The site on this Desulfuromonas sp. two-component system response regulator posed a mixed chemical problem. A binder had to cover leucine and isoleucine side chains on a largely helical surface while accommodating the charged groups around them, most acidic and a few basic. The binder was a 115-residue nanobody, numbered here sequentially along the chain rather than by an antibody scheme. All structures and binding outcomes were computed, and none was measured.

Target sequence: MERSRWPGMVRQLMAKTVLVVDDSASTRQTVTFVLGRSGYSVVAAIDGIDALRKIAEEPIDLIVTEVNMPNLSGVDFVEEVRKSEGCVDIPVIVLTIENDQKVRKRMKQLDCADWLEKPLKTESLLSSVESALANSGGKH

Starting nanobody: QVQLQESGGGLVQAGGSLRLSCAASGSISSKFVLTWYRQAPGKQREWVATMAGGGGTFYASSVEGRFTLSRDNAKNTVYLQMNSLKPEDTAVYYCNLFQKGADYWGQGTQVTVSS

Backbone model:
């Protein structure tokens, strides 16, 4: 018996889940507040190791990450995401004070969707997240 | 339920090598995170190296170039090859496996590097 299609489609959408990875507590709190008010579910991680654990534990629709963090860096974290089954296409937005061109180039090679400079601008973050999720959904 | 057994520690002279093993029993997810930590007497536990299910390996700057992770999937075992050992590498080394929302820890293995 083949299930062809649902004429009513989904009547209630699940919130998209965003993983924020930053060793700054204030940044994690601000991003969580801003995105939470816009209807996103937000999961926070304090460094790249914690972020790998979060990715391994639950589905993530988008990542906002710092680059420079203790233990595992944002670059190394994203490299692993791009290798991980079921995670290779998760959009990644960088939010950082980092301006090293080698790092920017590497994150572009890892298919980073956007690069946002700190200090955080609410409107830029919201626009970037919305755009990145819209582009990801177009690959269905 | 997963159980971890570490082995391979011991006493070695500076410049020497050891290979630690972290053998896991039970089912291992494709989305695992396996991390070596170490703790010297009177110090905080410190990150040493991590292997993730995607195959990535990552190292603390203090050990990069000297330590190498590898994996034997048939034996569910991750190895930490430690070369060019220094006295400051002396510590109890712990293996942590994270998968399916749970942490599993080994009991630790002592590495002692004499000068």
């Amino acid at each position: 018996m083949e299930r062809s299609r649902w004429p009513g489609m989904v009547r209630q959408l699940m919130a998209k889940t965003v993983l924020v990875v930053d060793d700054s507590a204030s940044t994690r709190q601000t991003v969580t507040f801003v995105l939470g008010r816009s209807g996103y579910s937000v999961v926070a991680a304090i460094d790249g190791i914690d972020a790998l654990r979060k990715i391994a534990e639950e589905p993530i629709d988008l990542i906002v990450t710092e680059v420079n963090m203790p233990n595992l860096s944002g670059v190394d974290f994203v490299e692993e995401v791009r290798k991980s089954e079921g995670c290779v296409d998760i959009p990644v937005i960088v939010l950082t004070i980092e301006n090293d061109q080698k790092v920017r180039k590497r994150m572009k090679q890892l298919d980073c969707a956007d690069w946002l400079e700190k200090p955080l601008k609410t409107e830029s973050l919201l626009s970037s997240v919305e755009s990145a999720l819209a582009n990801s959904g177009g690959k269905h | 339920q997963v159980q971890l057994q570490e082995s391979g520690g011991g006493l070695v002279q500076a410049g020497g090598s050891l290979r630690l093993s972290c053998a896991a029993s039970g089912s291992i997810s494709s989305k695992f995170v396996l991390t070596w930590y170490r703790q010297a007497p009177g110090k905080q536990r410190e990150w040493v190296a991590t292997m993730a299910g995607g195959g990535g390996t990552f190292y603390a700057s203090s050990v990069e170039g000297r330590f190498t992770l590898s994996r034997d999937n048939a034996k569910n075992t991750v190895y930490l090859q430690m070369n060019s050992l220094k006295p400051e590498d002396t510590a109890v080394y712990y293996c942590n496996l994270f998968q399916k929302g749970a942490d599993y820890w080994g009991q630790g293995t002592q590495v002692t590097v004499s000068s």

In the starting model, the binder's framework residue W47 lay against target I49, N71 and L72. In CDR1, K31 met target A56, and V33 met target L52 and R53. In CDR2, T50 touched target I49, while A52, G54, G56 and F58 gathered around target E80. CDR3 reached target R53 through F98 and D103. Each design made one replacement in the baseline, the best design up to that point.

The first design made the replacement S30A in CDR1, where the serine had no lasting contact with the target. Given this change, predicted binding dropped, and S30 stayed. The alanine made no stable contact either, and neighbouring K31 lost its packing against target A56. The serine may have helped position the loop.

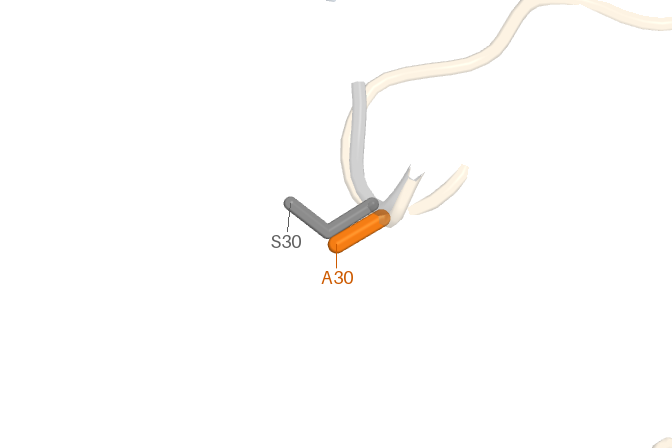
S30A, with the old binder laid onto the new pose and no target residue near enough to draw; close-ups show the old side chain gray, the new one orange and target residues blue. Dashes in these pictures mark polar contacts in a single prediction; the text counts only contacts that most of the models share.

F58R replaced the CDR2 phenylalanine that rested on target L72, D76 and E80. The complex was predicted to form less readily, and the baseline stood. The arginine formed salt bridges with target D76 and E79, but it no longer packed against E80 and came near the target's positive K83. Binder G54 also lost its backbone hydrogen bond to target E80. These costs apparently outweighed the new charge pairs.

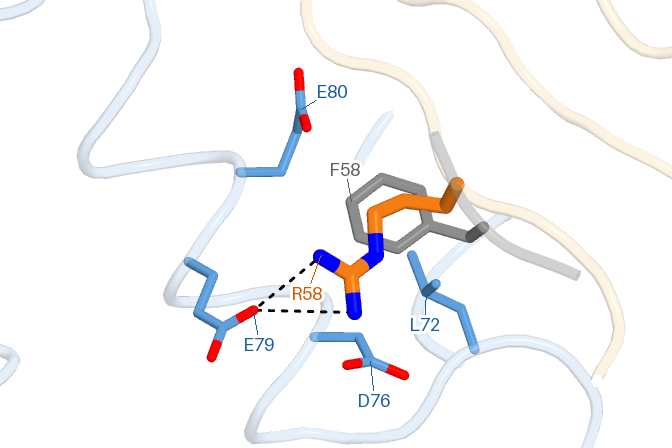
F58R with target L72, D76, E79 and E80.

G56K put a lysine in place of a CDR2 glycine whose backbone hydrogen-bonded to target E80. Computed affinity decreased sharply relative to the baseline, so G56 remained. The lysine only grazed target K83 and E85, and the backbone bonds from binder positions 54 and 56 to E80 both disappeared. New contacts elsewhere, including hydrogen bonds from binder Y37 and N96 to target R53, did not compensate. The loop probably needed glycine's flexibility to present its backbone to the carboxylate.

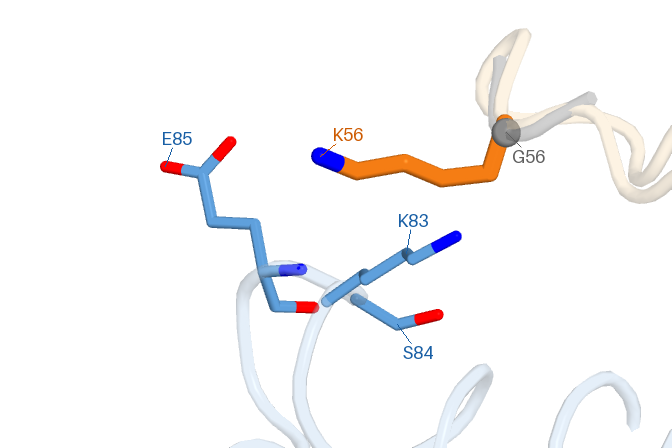
G56K with target K83, S84 and E85, the old binder laid onto the new pose.

F98D changed the CDR3 phenylalanine lying against target R53 and E57. It rendered the modelled binder less sticky toward the target and was set aside. The aspartate made a salt bridge with R53, and binder K100 and G101 gained backbone hydrogen bonds to target A56 and E57. However, the new negative charge sat close to E57, while binder K31 and W47 lost contact with target A56 and L72, respectively. Repulsion and lost packing may have outweighed the gains.

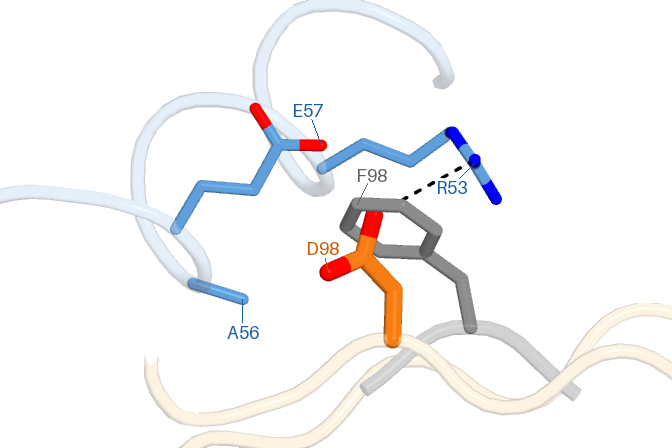
F98D with target R53, A56 and E57.

F58H exchanged the CDR2 ring that covered target L72, D76 and E80 for an imidazole. Once this replacement was made, the nanobody was predicted to bind more tightly, and the design became the baseline. The histidine kept the packing against L72 and D76 and hydrogen-bonded to E80. A ring with a polar edge seemed to suit this boundary between a leucine and acidic residues.

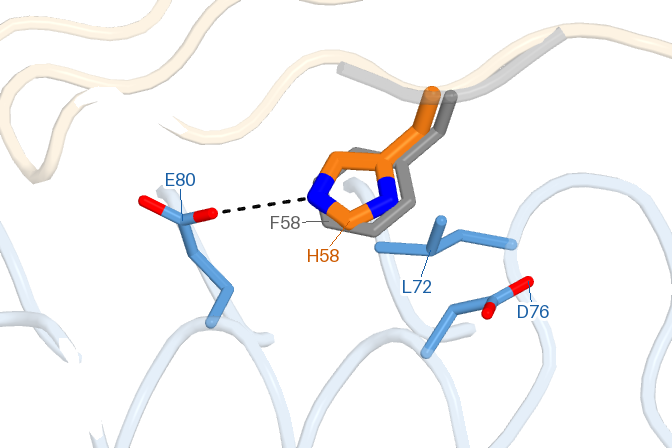
F58H with target L72, D76 and E80.

On the baseline carrying H58, F98Q put glutamine where the CDR3 ring touched target R53 and E57. As a result, much predicted affinity was lost, and F98 was retained. The binder could not be placed reliably on the target, so there were no new contacts to interpret. Loss of nonpolar packing was one possible cause.

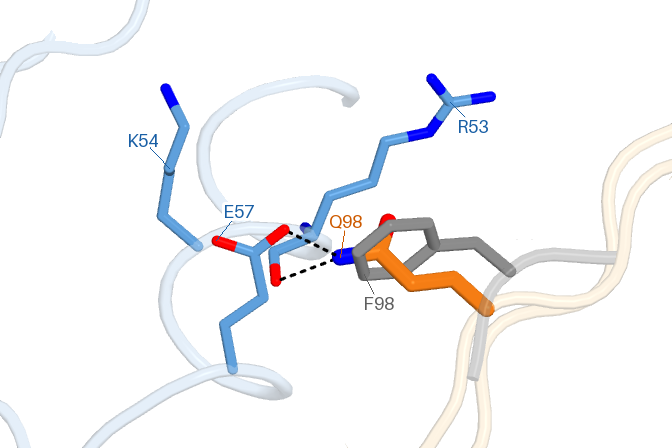
F98Q with target R53, K54 and E57.

A52R replaced the CDR2 alanine that sat against target E80. Given the arginine, modelled binding dropped steeply, and A52 stayed. R52 formed a salt bridge with E80 and a hydrogen bond to target S84. Meanwhile, binder G56 lost its backbone bond to E80, and binder H58 shifted its packing from target D76 to E80. The long side chain probably disturbed the way the rest of the loop held the glutamate.

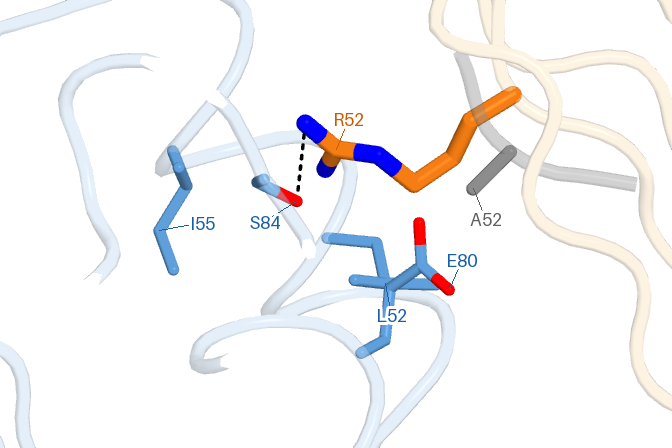
A52R with target L52, I55, E80 and S84.

G54D changed a CDR2 glycine that, in this baseline, only brushed target E80, K83 and S84. Upon this replacement, the complex was expected to form far less readily, and the baseline was unchanged. The aspartate hydrogen-bonded to S84 but brought its negative charge close to E80. Binder G56 lost its bond to E80, and binder T50 came away from target I49. Charge repulsion likely added to the cost of removing glycine.

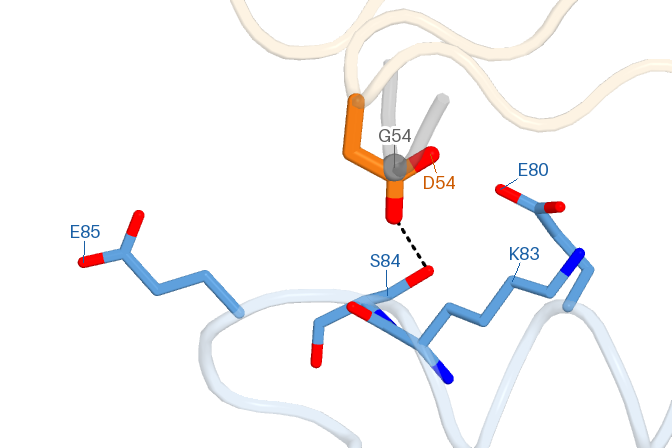
G54D with target E80, K83, S84 and E85.

F98N placed a short amide at the CDR3 position that contacted target R53 and E57. Predicted affinity fell far below that of the baseline, which kept F98. The asparagine still lay against R53 but no longer against E57. It was probably a poor substitute for a nonpolar surface along the carbon stems of those charged side chains.

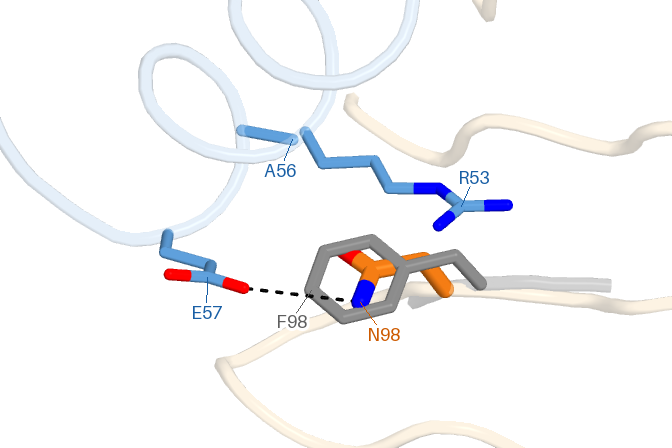
F98N with target R53, A56 and E57.

T35W replaced a CDR1 threonine that made only glancing contact with target I49. The tryptophan left the binder far less sticky in the prediction and was not kept. No dependable bound arrangement emerged. The large ring may have lacked room, though no contacts were available to confirm this.

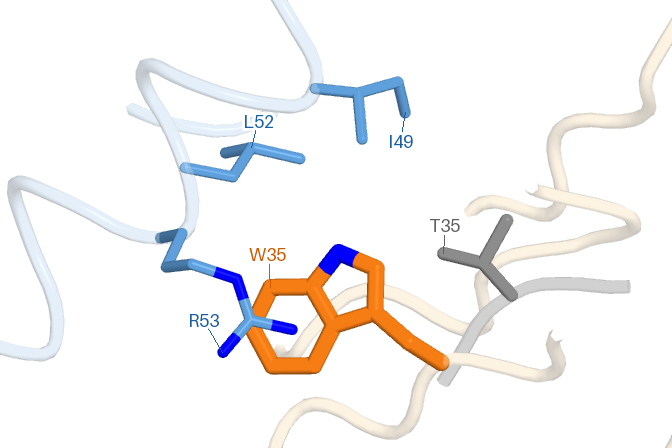
T35W with target I49, L52 and R53.

A102G removed a methyl group from a CDR3 residue with no persistent target contact. With glycine in place, the nanobody was computed to bind more tightly, and this design, carrying H58 and G102, became the baseline. G102 made no stable contact itself, but target R53 changed partners, losing its salt bridge with binder D103 and gaining hydrogen bonds with binder Y37 and N96. Added backbone freedom may have let CDR3 settle differently. The new bonds alone were no guarantee, since they had also appeared with G56K.

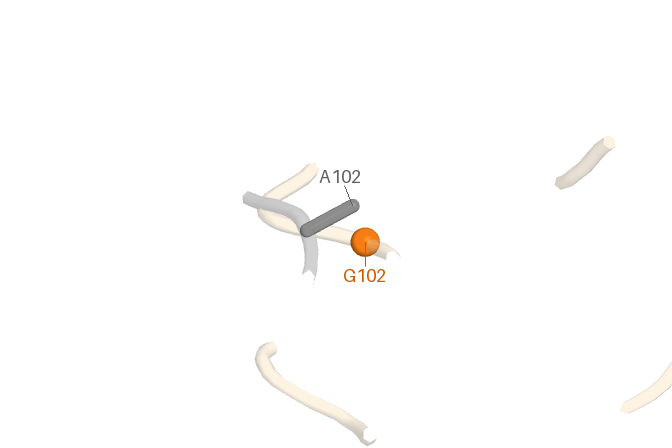
A102G, with no target residue near enough to draw.

T35H put histidine in place of the CDR1 threonine that lightly touched target I49. As a result, a great deal of computed affinity was lost, and T35 remained. Again the model gave no trustworthy placement. Together with the tryptophan result, this suggested that the position could not accommodate a ring, even a polar one.

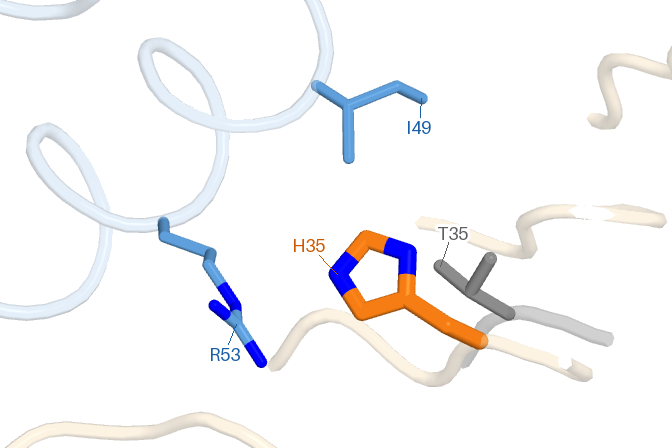
T35H with target I49 and R53.

F98V exchanged the CDR3 ring on target R53 and E57 for a branched aliphatic side chain. Given this replacement, predicted binding stayed about level, and the baseline kept F98. The valine touched target R53, A56 and E57, and binder K100 and G101 gained backbone bonds to A56 and E57. Binder V33 moved from target L52 and R53 to A56, which binder K31 no longer contacted. Compared with aspartate, glutamine and asparagine, valine suggested that nonpolar character mattered more here than aromaticity.

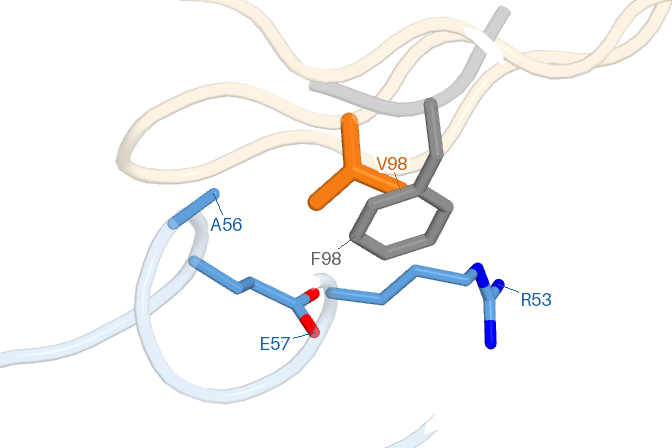
F98V with target R53, A56 and E57.

K100R changed a CDR3 lysine that just reached target A56 and E57. Upon this replacement, the complex was predicted to form about as readily, and K100 stayed. The arginine packed against E57 and hydrogen-bonded to its backbone. Those contacts brought no clear benefit, perhaps because they only repaid the cost of ordering a flexible side chain.

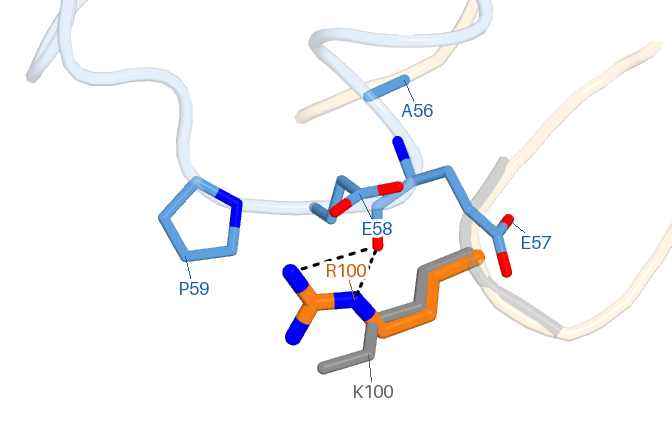
K100R with target A56, E57, E58 and P59.

H58Y replaced the CDR2 histidine that lay on target L72 and D76 and hydrogen-bonded to target E80. Predicted affinity increased relative to the baseline, and Y58 was carried forward alongside G102. The tyrosine retained these interactions and also packed against E80. It appeared to combine the broad coverage of phenylalanine with the hydrogen bonding of histidine, without arginine's positive charge.

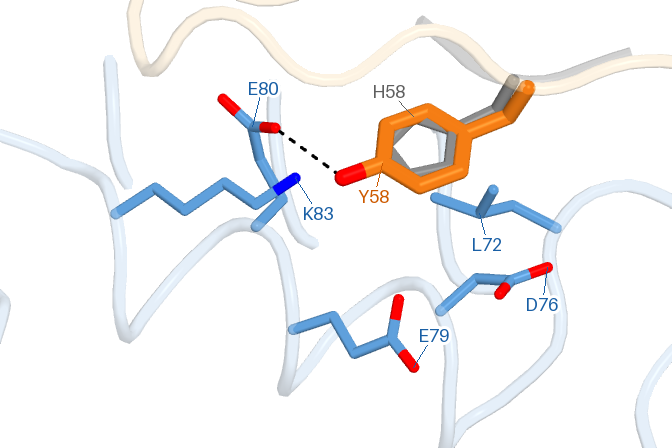
H58Y with target L72, D76, E79, E80 and K83.

G54N added an amide side chain to a CDR2 glycine whose backbone, in the new baseline, hydrogen-bonded to target E80. It rendered the modelled binder less sticky, so G54 was retained. The asparagine made its own hydrogen bond to E80 in place of the backbone one, while binder F98 lost a contact it had by then with target A56. As with aspartate, a side chain here may have strained the turn, although the neutral amide avoided charge repulsion.

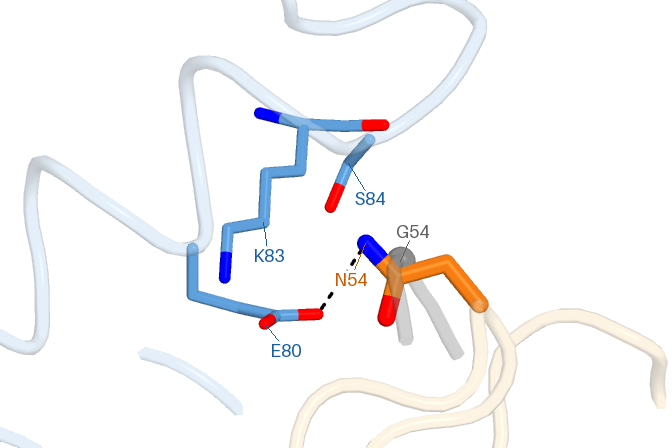
G54N with target E80, K83 and S84.

A52R was made on the baseline carrying Y58 and G102, where the CDR2 alanine still rested against target E80. Once arginine was in place, the nanobody was predicted to bind far more loosely, and the baseline stood. This time no reliable complex was obtained. The result on both backgrounds was consistent with limited room beside E80.

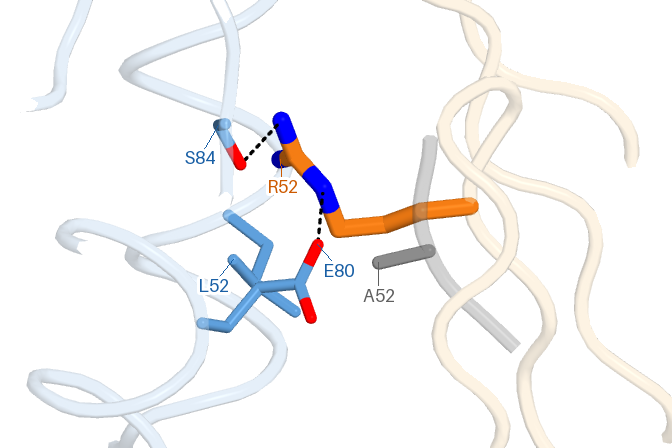
A52R with target L52, E80 and S84.

The best design overall carried F58Y, reached by way of histidine, and A102G. Its predicted binding was far better than that of the starting nanobody, and its interface was modelled with confidence.

Final nanobody: QVQLQESGGGLVQAGGSLRLSCAASGSISSKFVLTWYRQAPGKQREWVATMAGGGGTYYASSVEGRFTLSRDNAKNTVYLQMNSLKPEDTAVYYCNLFQKGGDYWGQGTQVTVSS

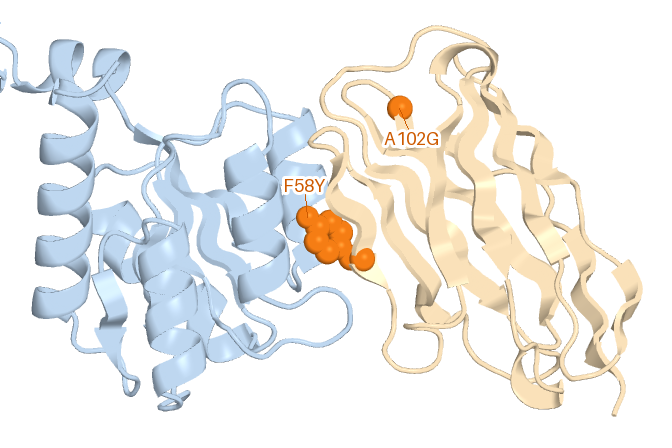
The whole final complex, with the target pale blue, the binder pale orange and the side chains that differ from the start as orange spheres.

The predictions favored a binder that surrounded target E80 with uncharged CDR2 groups: a small alanine at 52, glycines at 54 and 56 offering backbone hydrogen bonds, and a hydrogen-bonding aromatic ring at 58. Tyrosine was the best ring tried, covering target L72 and D76 as well. Around target R53, A56 and E57, they favored a nonpolar side chain at binder position 98, either phenylalanine or valine, with glycine at 102 in the same loop. In the final model, binder N96 hydrogen-bonded to target R53, binder W47 and T50 covered target I49, binder V33 met target L52 and R53, and binder K31 met target A56, although none of these positions was varied.

The predictions argued against rings at binder position 35, alanine at 30, the polar replacements tried at 98, and side chains on glycines 54 and 56. They also gave no support to adding charge simply to pair with this charged surface. Arginine at 52 or 58 and aspartate at 98 could each form a salt bridge, but each displaced existing contacts and lowered predicted affinity.